This site on dinitrogenase from Arcobacter poses a mixed chemical problem. A helix carries acidic side chains right beside hydrophobic ones, with strands and polar loops nearby, so a binder has to cover nonpolar surface without leaving buried charges unpaired. All structures here were modelled, and the binding outcomes are predictions drawn from them, not measurements.

Target sequence: MIAIPVKSEEENSNLLEEFGKAEYFALINNNKIEILKNEQKDTQEIANWLKDKNVNILISSALKENTFYTLKNNGIKVYCSQENKIKIDEILLKYADGELPILNKLSFLYQKV

Starting antibody Fv: VH: QVQLVQSGAEVKKPGASVKVSCKASGYTFTFFYIHWVRQAPGQRLEWMGDIYLNKGNTGYNQKFKGRVTITRDTSASTAYMELSSLRSEDTAVYYCARGPGNRIASWGQGTLVTVSS VL: DIVMTQSPLSLPVTPGEPASISCRSRQSLLDSDGNNLLAWYLQKPGQSPQLLIYKASIRASGVPDRFSGSGSGTDFTLKISRVEAEDVGVYYCFQYLQSPVTFGGGTKLEIK

A model of the two together, with the target as the first chain:
């Protein structure tokens, strides 16, 4: 199951740039998209909530290092969108085409933000 | 990688119909449009219509009103374009293409349809 | 329908030199998110079109950085900083703001 932080309840919403501030998450399973309201208070609660929904893949913008490790420790792989003004359908198409880089330990060795 | 594979070239007489298939292999999601675009010899690219593979809703260019029917088979990840009442002016290469919303990202190999009396 | 006009129609270029192709739309291509919904395609001889640029300025995956797109609203430009022999073909601009989505008339790039 794939999760994407999104700006709105629209079926084809835009990616929300700041993971921890996402009011909504899109969950993608079996060619269905469900938009859920995020009622969690911090990154650890979000990670636990996503794990409880059987999310194993997150597609997000660039993340802070501590957020990445929180997700990784909950068994969630993270792929990064290079674009911030991008909708769910394009994100999924890029993911399926192998155009989204996976985040790992090396992704943070040279990042400042 | 996703590939769009179209059915083979066709030769038709005026007044006949042609149905071209477009299979999206290697891609399991249906959250994209299949667009149909034609190119007559020496002419510009011309959008004919599209279908949203997930829900099956279609859009058509009014130029082809009543002659183009676009359908899909979700279980096969395949779209079809049928052009009826063929004329010699319909001789063209017919492309399917895939993209998010109205944008075209990748193209099939093209299908030559020749209409000759 | 949004009319798309390209210039020049034919562009002979010496290898290693820059090239510039203009595209004008009759209407603004800005969407509500601030994106310019303009794409560029190259159709090489005997091939299907391939995506070069989308959202006016974003290079598609695998497209060399010698290709760049610029412009906003109604006026757009594709630039090739140093033309190579493999760049020969017909370049099309394309609006995807609204249906029917429409192509420019094409610019044939040729080696002198």

Numbering is sequential along each chain. Binder residues are marked HC (heavy chain) or LC (light chain), and unmarked residues belong to the target. Each trial was built on and compared with the reference, meaning the best design so far, initially the starting Fv.

## Trial 1: HC T28D/F31N

HC T28D/F31N, in CDR-H1, ranked far lower. The backbone of HC T28 had hydrogen-bonded to N31, while HC F31 lay against I28, N31, K32, I33 and L92. The variant could not be placed reliably. A small amide is probably poor cover for that largely hydrophobic patch, though the added negative charge may also have mattered.

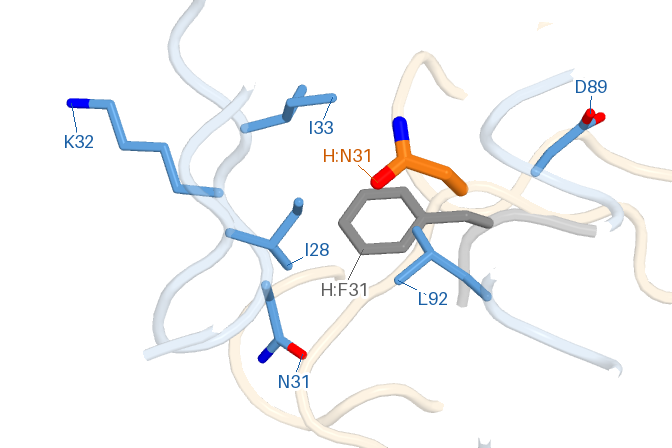
HC F31N near target I28, N31, I33 and L92, with the old side chain gray, the new one orange and target residues blue. Dashes in these pictures mark polar contacts in a single prediction; a bond that most other predictions lack is treated as absent in the text.

## Trial 2: HC T28Q/G99Y

Predicted affinity fell sharply with HC T28Q/G99Y. HC T28 had bonded through its backbone, and HC G99 in CDR-H3 only grazed L93. No dependable complex emerged. Glutamine keeps the same backbone groups, so crowding by tyrosine is a plausible but unproven cause.

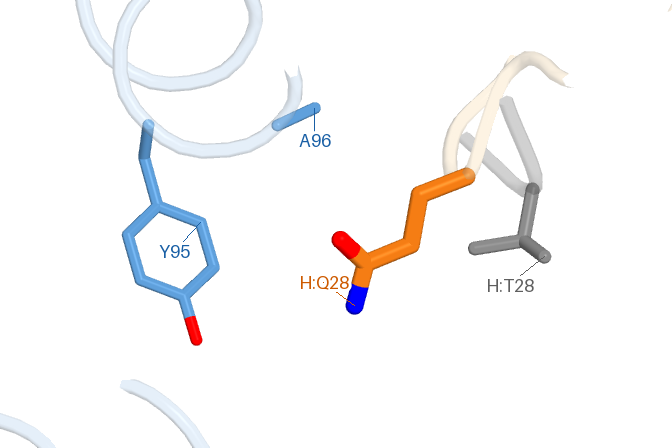
HC T28Q beside target Y95 and A96.

## Trial 3: HC R103L and LC K55S

Combining HC R103L with LC K55S greatly reduced predicted binding. HC R103 had formed a salt bridge with E90, and LC K55 in CDR-L2 had paired with E83 and bonded to the K85 backbone. The new binding mode was uncertain, but removing both positive charges presumably left these acids poorly matched.

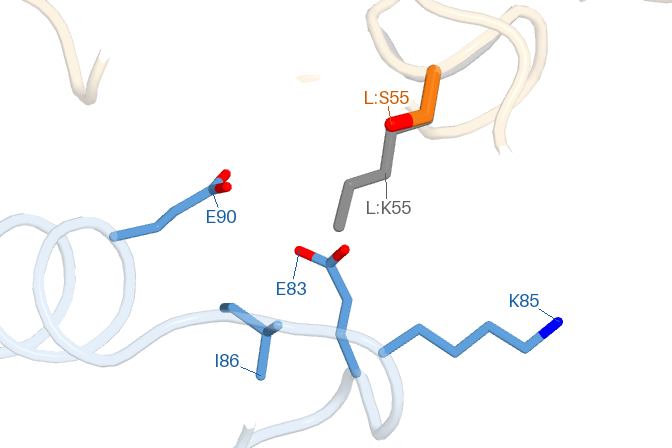
LC K55S, overlaid on the earlier design's pose, with target E83, K85 and E90.

## Trial 4: HC F31Y/N54S

HC F31Y/N54S ranked lower. The tyrosine kept the phenylalanine's contacts and added hydrogen bonds to the target backbone from N29 to K32. In CDR-H2, however, serine lost the bond from HC N54 to the N31 backbone. Contacts of HC Q1 with D97 and HC F29 with A96 also disappeared. The new bonds may not have repaid these losses and the cost of burying a hydroxyl.

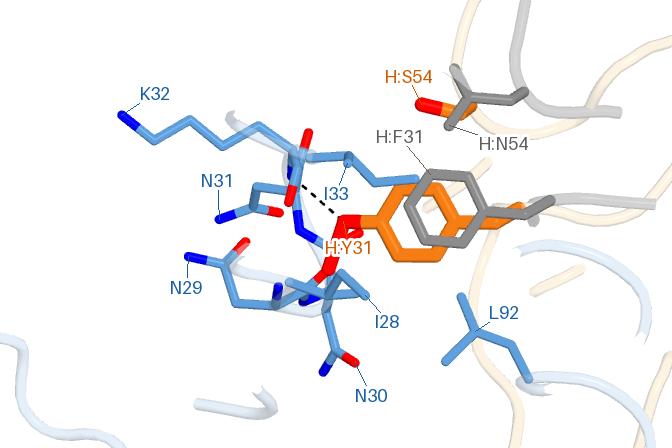
HC F31Y/N54S with target I28 through I33 and L92.

## Trial 5: HC P100W and LC N35Q

HC P100W with LC N35Q was predicted to diminish binding severely. The CDR-H3 proline had rested on the helix at D89, E90 and L93, whereas LC N35 in CDR-L1 merely brushed K85. Modelling gave no trustworthy arrangement. Losing proline's compact shape and backbone restraint seems the likelier explanation.

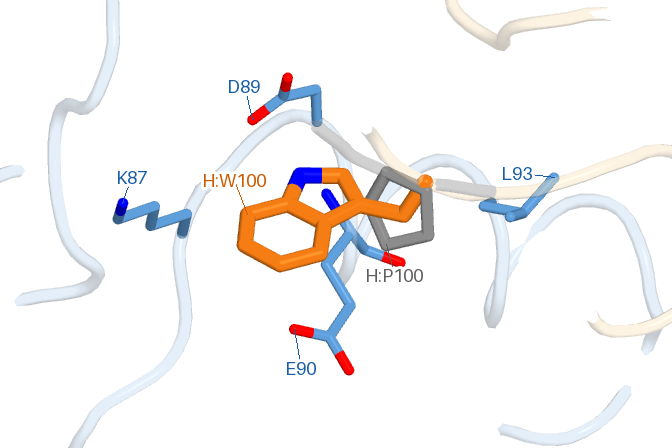
HC P100W near target D89, E90 and L93.

## Trial 6: HC F31Y and LC N35Q

Predicted affinity was lower for HC F31Y with LC N35Q. Tyrosine again bonded to the target backbone, while glutamine stayed as marginal at K85 as asparagine had been. HC F29 traded A96 for I28, and the bonds from HC N54 to N31 and LC D33 to N14 vanished. Accommodating the hydroxyl may have disturbed neighbouring contacts, although the mutations were not separated.

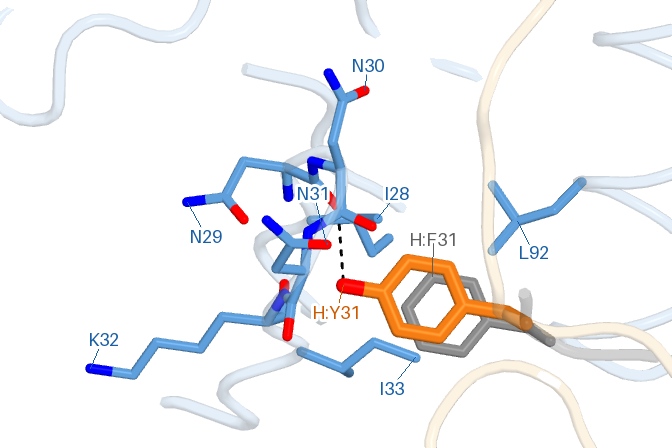
HC F31Y among target I28, N29, N31, K32 and L92.

## Trial 7: HC F31Y/F32A

With HC F31Y/F32A, predicted binding dropped steeply. HC F32 had made only slight contact with L93, yet this variant, unlike the earlier ones with that tyrosine, had no reliable pose. The HC F32 ring may therefore help support CDR-H1 itself.

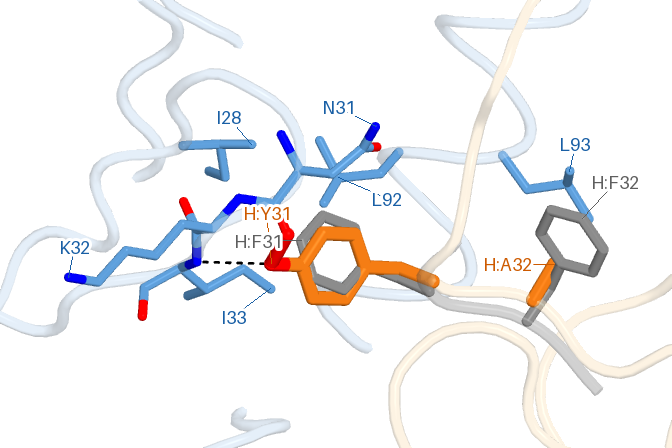
HC F31Y/F32A with target I28, I33, L92 and L93.

## Trial 8: HC Y27V/G99V

HC Y27V/G99V ranked much lower. HC Y27 had leaned on A96, and HC G99 lay at the edge of L93. The resulting complex was too uncertain to interpret. Valine may be too short to replace the ring and, like tyrosine earlier, too bulky to replace the glycine.

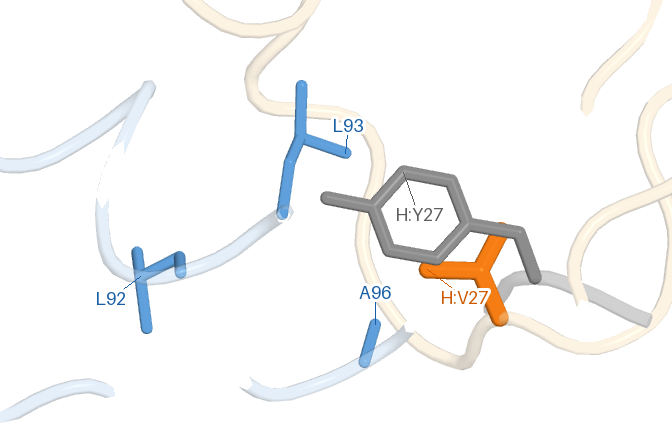
HC Y27V near target L92, L93 and A96.

## Trial 9: HC T30L/P100V

A large fall in predicted affinity followed HC T30L/P100V. HC T30 had touched N31 and bonded to it through the backbone, while HC P100 sat on the helix. No clear pose was obtained. Valine is close to proline in size, hinting that loop geometry matters, but the leucine could equally be responsible.

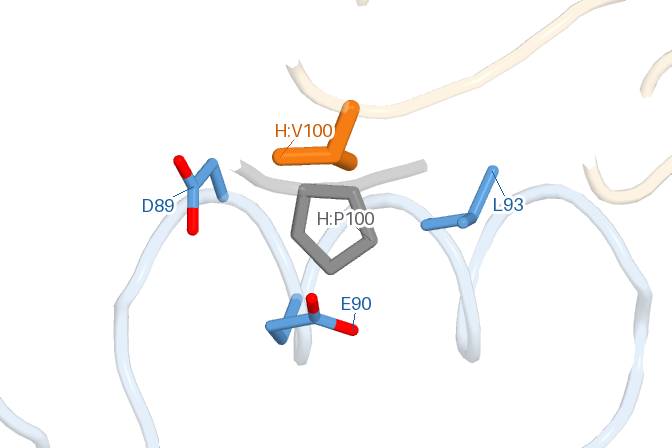
HC P100V beside target D89, E90 and L93.

## Trial 10: HC G101R and LC Y54F

HC G101R together with LC Y54F reduced predicted binding. The glycine's backbone bond to D89 gave way to a glancing arginine contact. Framework residue LC Y54 had lain against E83 and hydrogen-bonded to E83 and K94, but phenylalanine, lacking the hydroxyl, only skimmed E90. HC Q1 also lost its bond to D97. Either mutation could account for the decline.

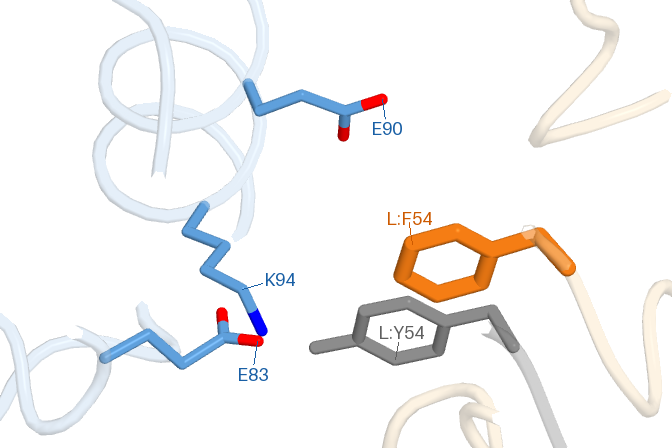
LC Y54F with target E83, E90 and K94.

## Trial 11: HC T30I/R98K

Predicted affinity was far lower with HC T30I/R98K. HC T30 had contacted N31, and HC R98 in CDR-H3 had formed a salt bridge with D97. The variant's placement was unresolved. Lysine keeps the charge but not arginine's reach or bonding geometry, and isoleucine, like leucine, may suit the polar loop poorly.

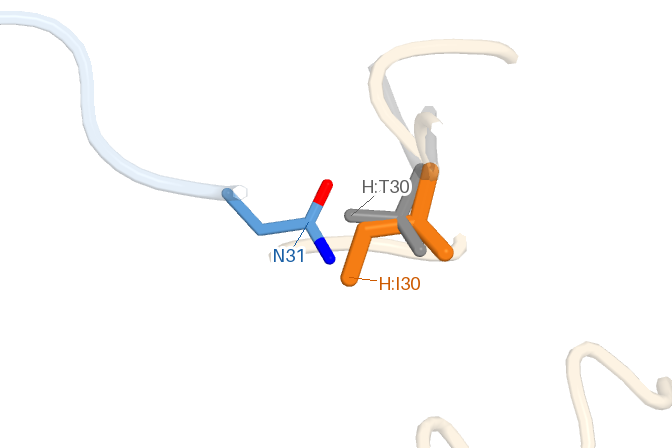
HC T30I next to target N31.

## Trial 12: HC R103Y/A105I

HC R103Y/A105I, in CDR-H3, improved predicted binding and became the reference. The arginine's salt bridge to E90 was replaced by a tyrosine that lay against E90 and hydrogen-bonded to it, while LC K55 gained a salt bridge to that same acid. Isoleucine grazed L93, as alanine had, and also D97. E90 thus gained cover while keeping a charged partner, a plausible source of the benefit, though neither mutation was tested alone.

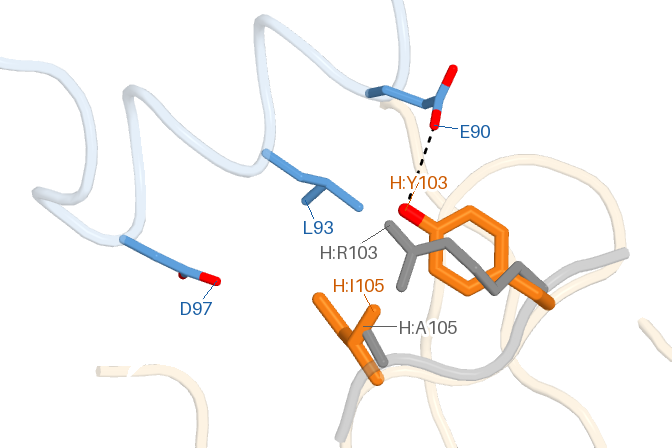
HC R103Y/A105I with target E90, L93 and D97.

## Trial 13: HC I105V and LC L37N

Predicted affinity rose with HC I105V plus LC L37N, and both were carried forward. Valine settled against L93, which isoleucine had only brushed, suggesting a better fit for the smaller branched side chain. LC position 37 in CDR-L1 had no persistent target contact before or after, so contacts cannot explain any contribution from it.

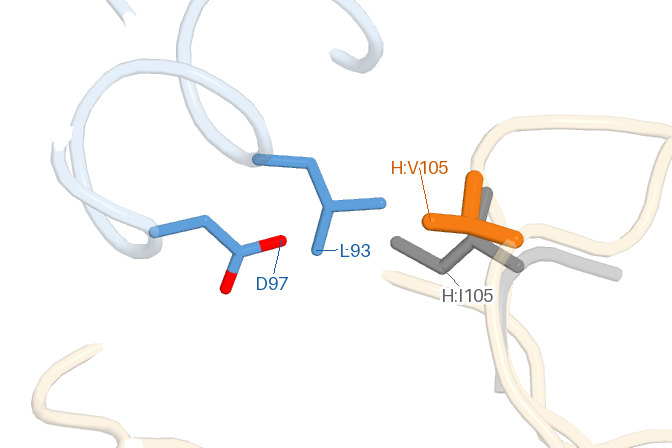
HC I105V near target L93 and D97.

## Trial 14: HC R98T

On its own, HC R98T ranked far lower. In the reference, arginine both lay on L93 and paired with D97, but threonine held neither. CDR-H1 contacts shifted too: HC F29 left I2 and Y95, and HC F31 exchanged I28 for E11 and N12. The long, positive side chain apparently helped position the heavy chain on the helix.

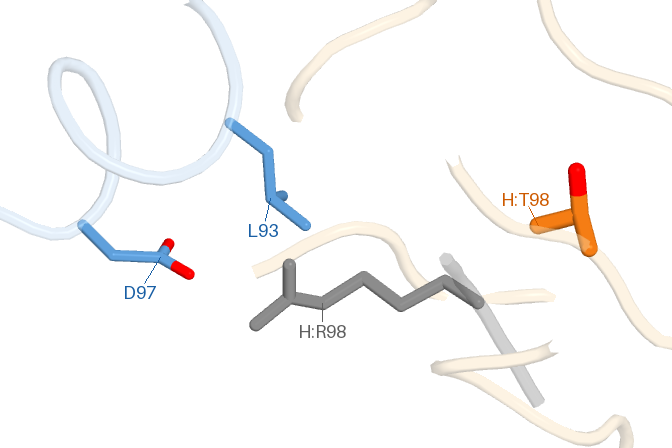
HC R98T with target L93 and D97.

## Trial 15: HC G101K

HC G101K was predicted to boost binding and gave a new reference. Lysine preserved the backbone bond to D89, and HC F31 gained contact with N30. No new salt bridge appeared, so general attraction to the acidic helix or a less flexible loop are only possible explanations. The earlier arginine here had lost the backbone bond, but it came with LC Y54F in a different background.

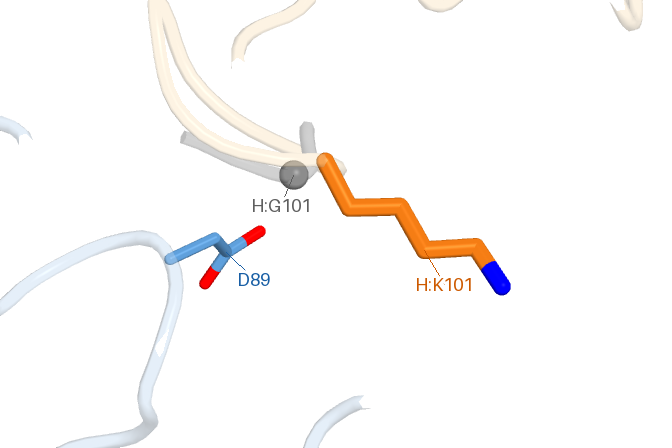
HC G101K beside target D89.

## Trial 16: HC Y52K/P100F

Predicted binding was greatly reduced by HC Y52K/P100F. In CDR-H2, a faint tyrosine contact with I33 became a faint lysine contact with E11. Phenylalanine covered the same helix residues as proline, but HC K101 lost its bond to D89 and HC Y103 lost its hold on E90, despite some new CDR-H1 contacts. As with the other replacements, proline's removal may have unsettled CDR-H3.

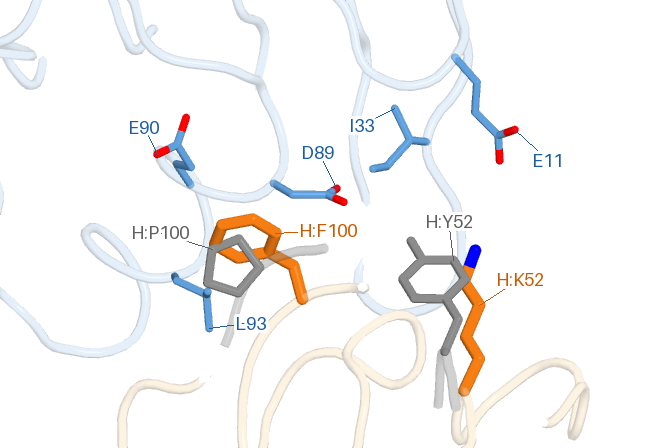
HC Y52K/P100F with target E11, I33, D89, E90 and L93.

## The best design and what the target wants

The design from trial 15 was best overall, carrying HC G101K/R103Y/A105V and LC L37N. It ranked far higher than the start, with a confidently modelled interface.

Final sequence: VH: QVQLVQSGAEVKKPGASVKVSCKASGYTFTFFYIHWVRQAPGQRLEWMGDIYLNKGNTGYNQKFKGRVTITRDTSASTAYMELSSLRSEDTAVYYCARGPKNYIVSWGQGTLVTVSS VL: DIVMTQSPLSLPVTPGEPASISCRSRQSLLDSDGNNNLAWYLQKPGQSPQLLIYKASIRASGVPDRFSGSGSGTDFTLKISRVEAEDVGVYYCFQYLQSPVTFGGGTKLEIK

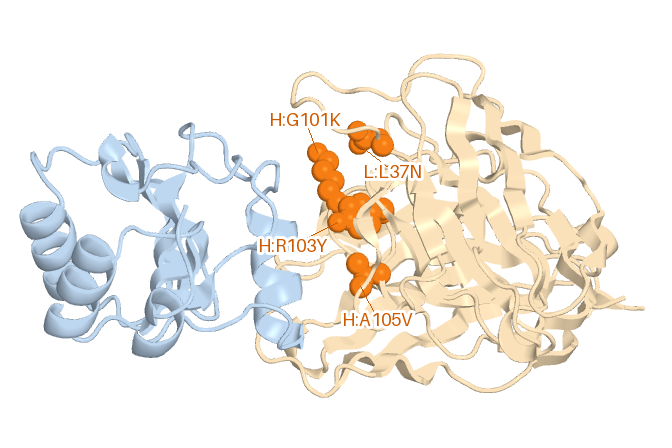
The final complex, with the target pale blue, the binder pale orange and side chains that differ from the start as orange spheres.

The predictions favor a CDR-H3 fitted to the D89–D97 helix: arginine at HC 98 for D97, proline at HC 100, lysine at HC 101 with its backbone bonded to D89, tyrosine at HC 103 for E90, and valine at HC 105 near L93. They also favor keeping the aromatic CDR-H1, especially HC F31 over I28, I33 and L92, along with LC Y54 and LC K55 as hydrogen-bonding and positive partners around E83.

The clearest thing to avoid is a short, neutral residue at HC 98. Enlarging HC G99, replacing HC P100, shrinking HC Y27 or HC F32, and altering HC T28, HC T30 or HC F31 were also disfavored, though only in paired mutations. Overall, the models favor giving the acids partners while preserving loop shape and the existing hydrophobic cover.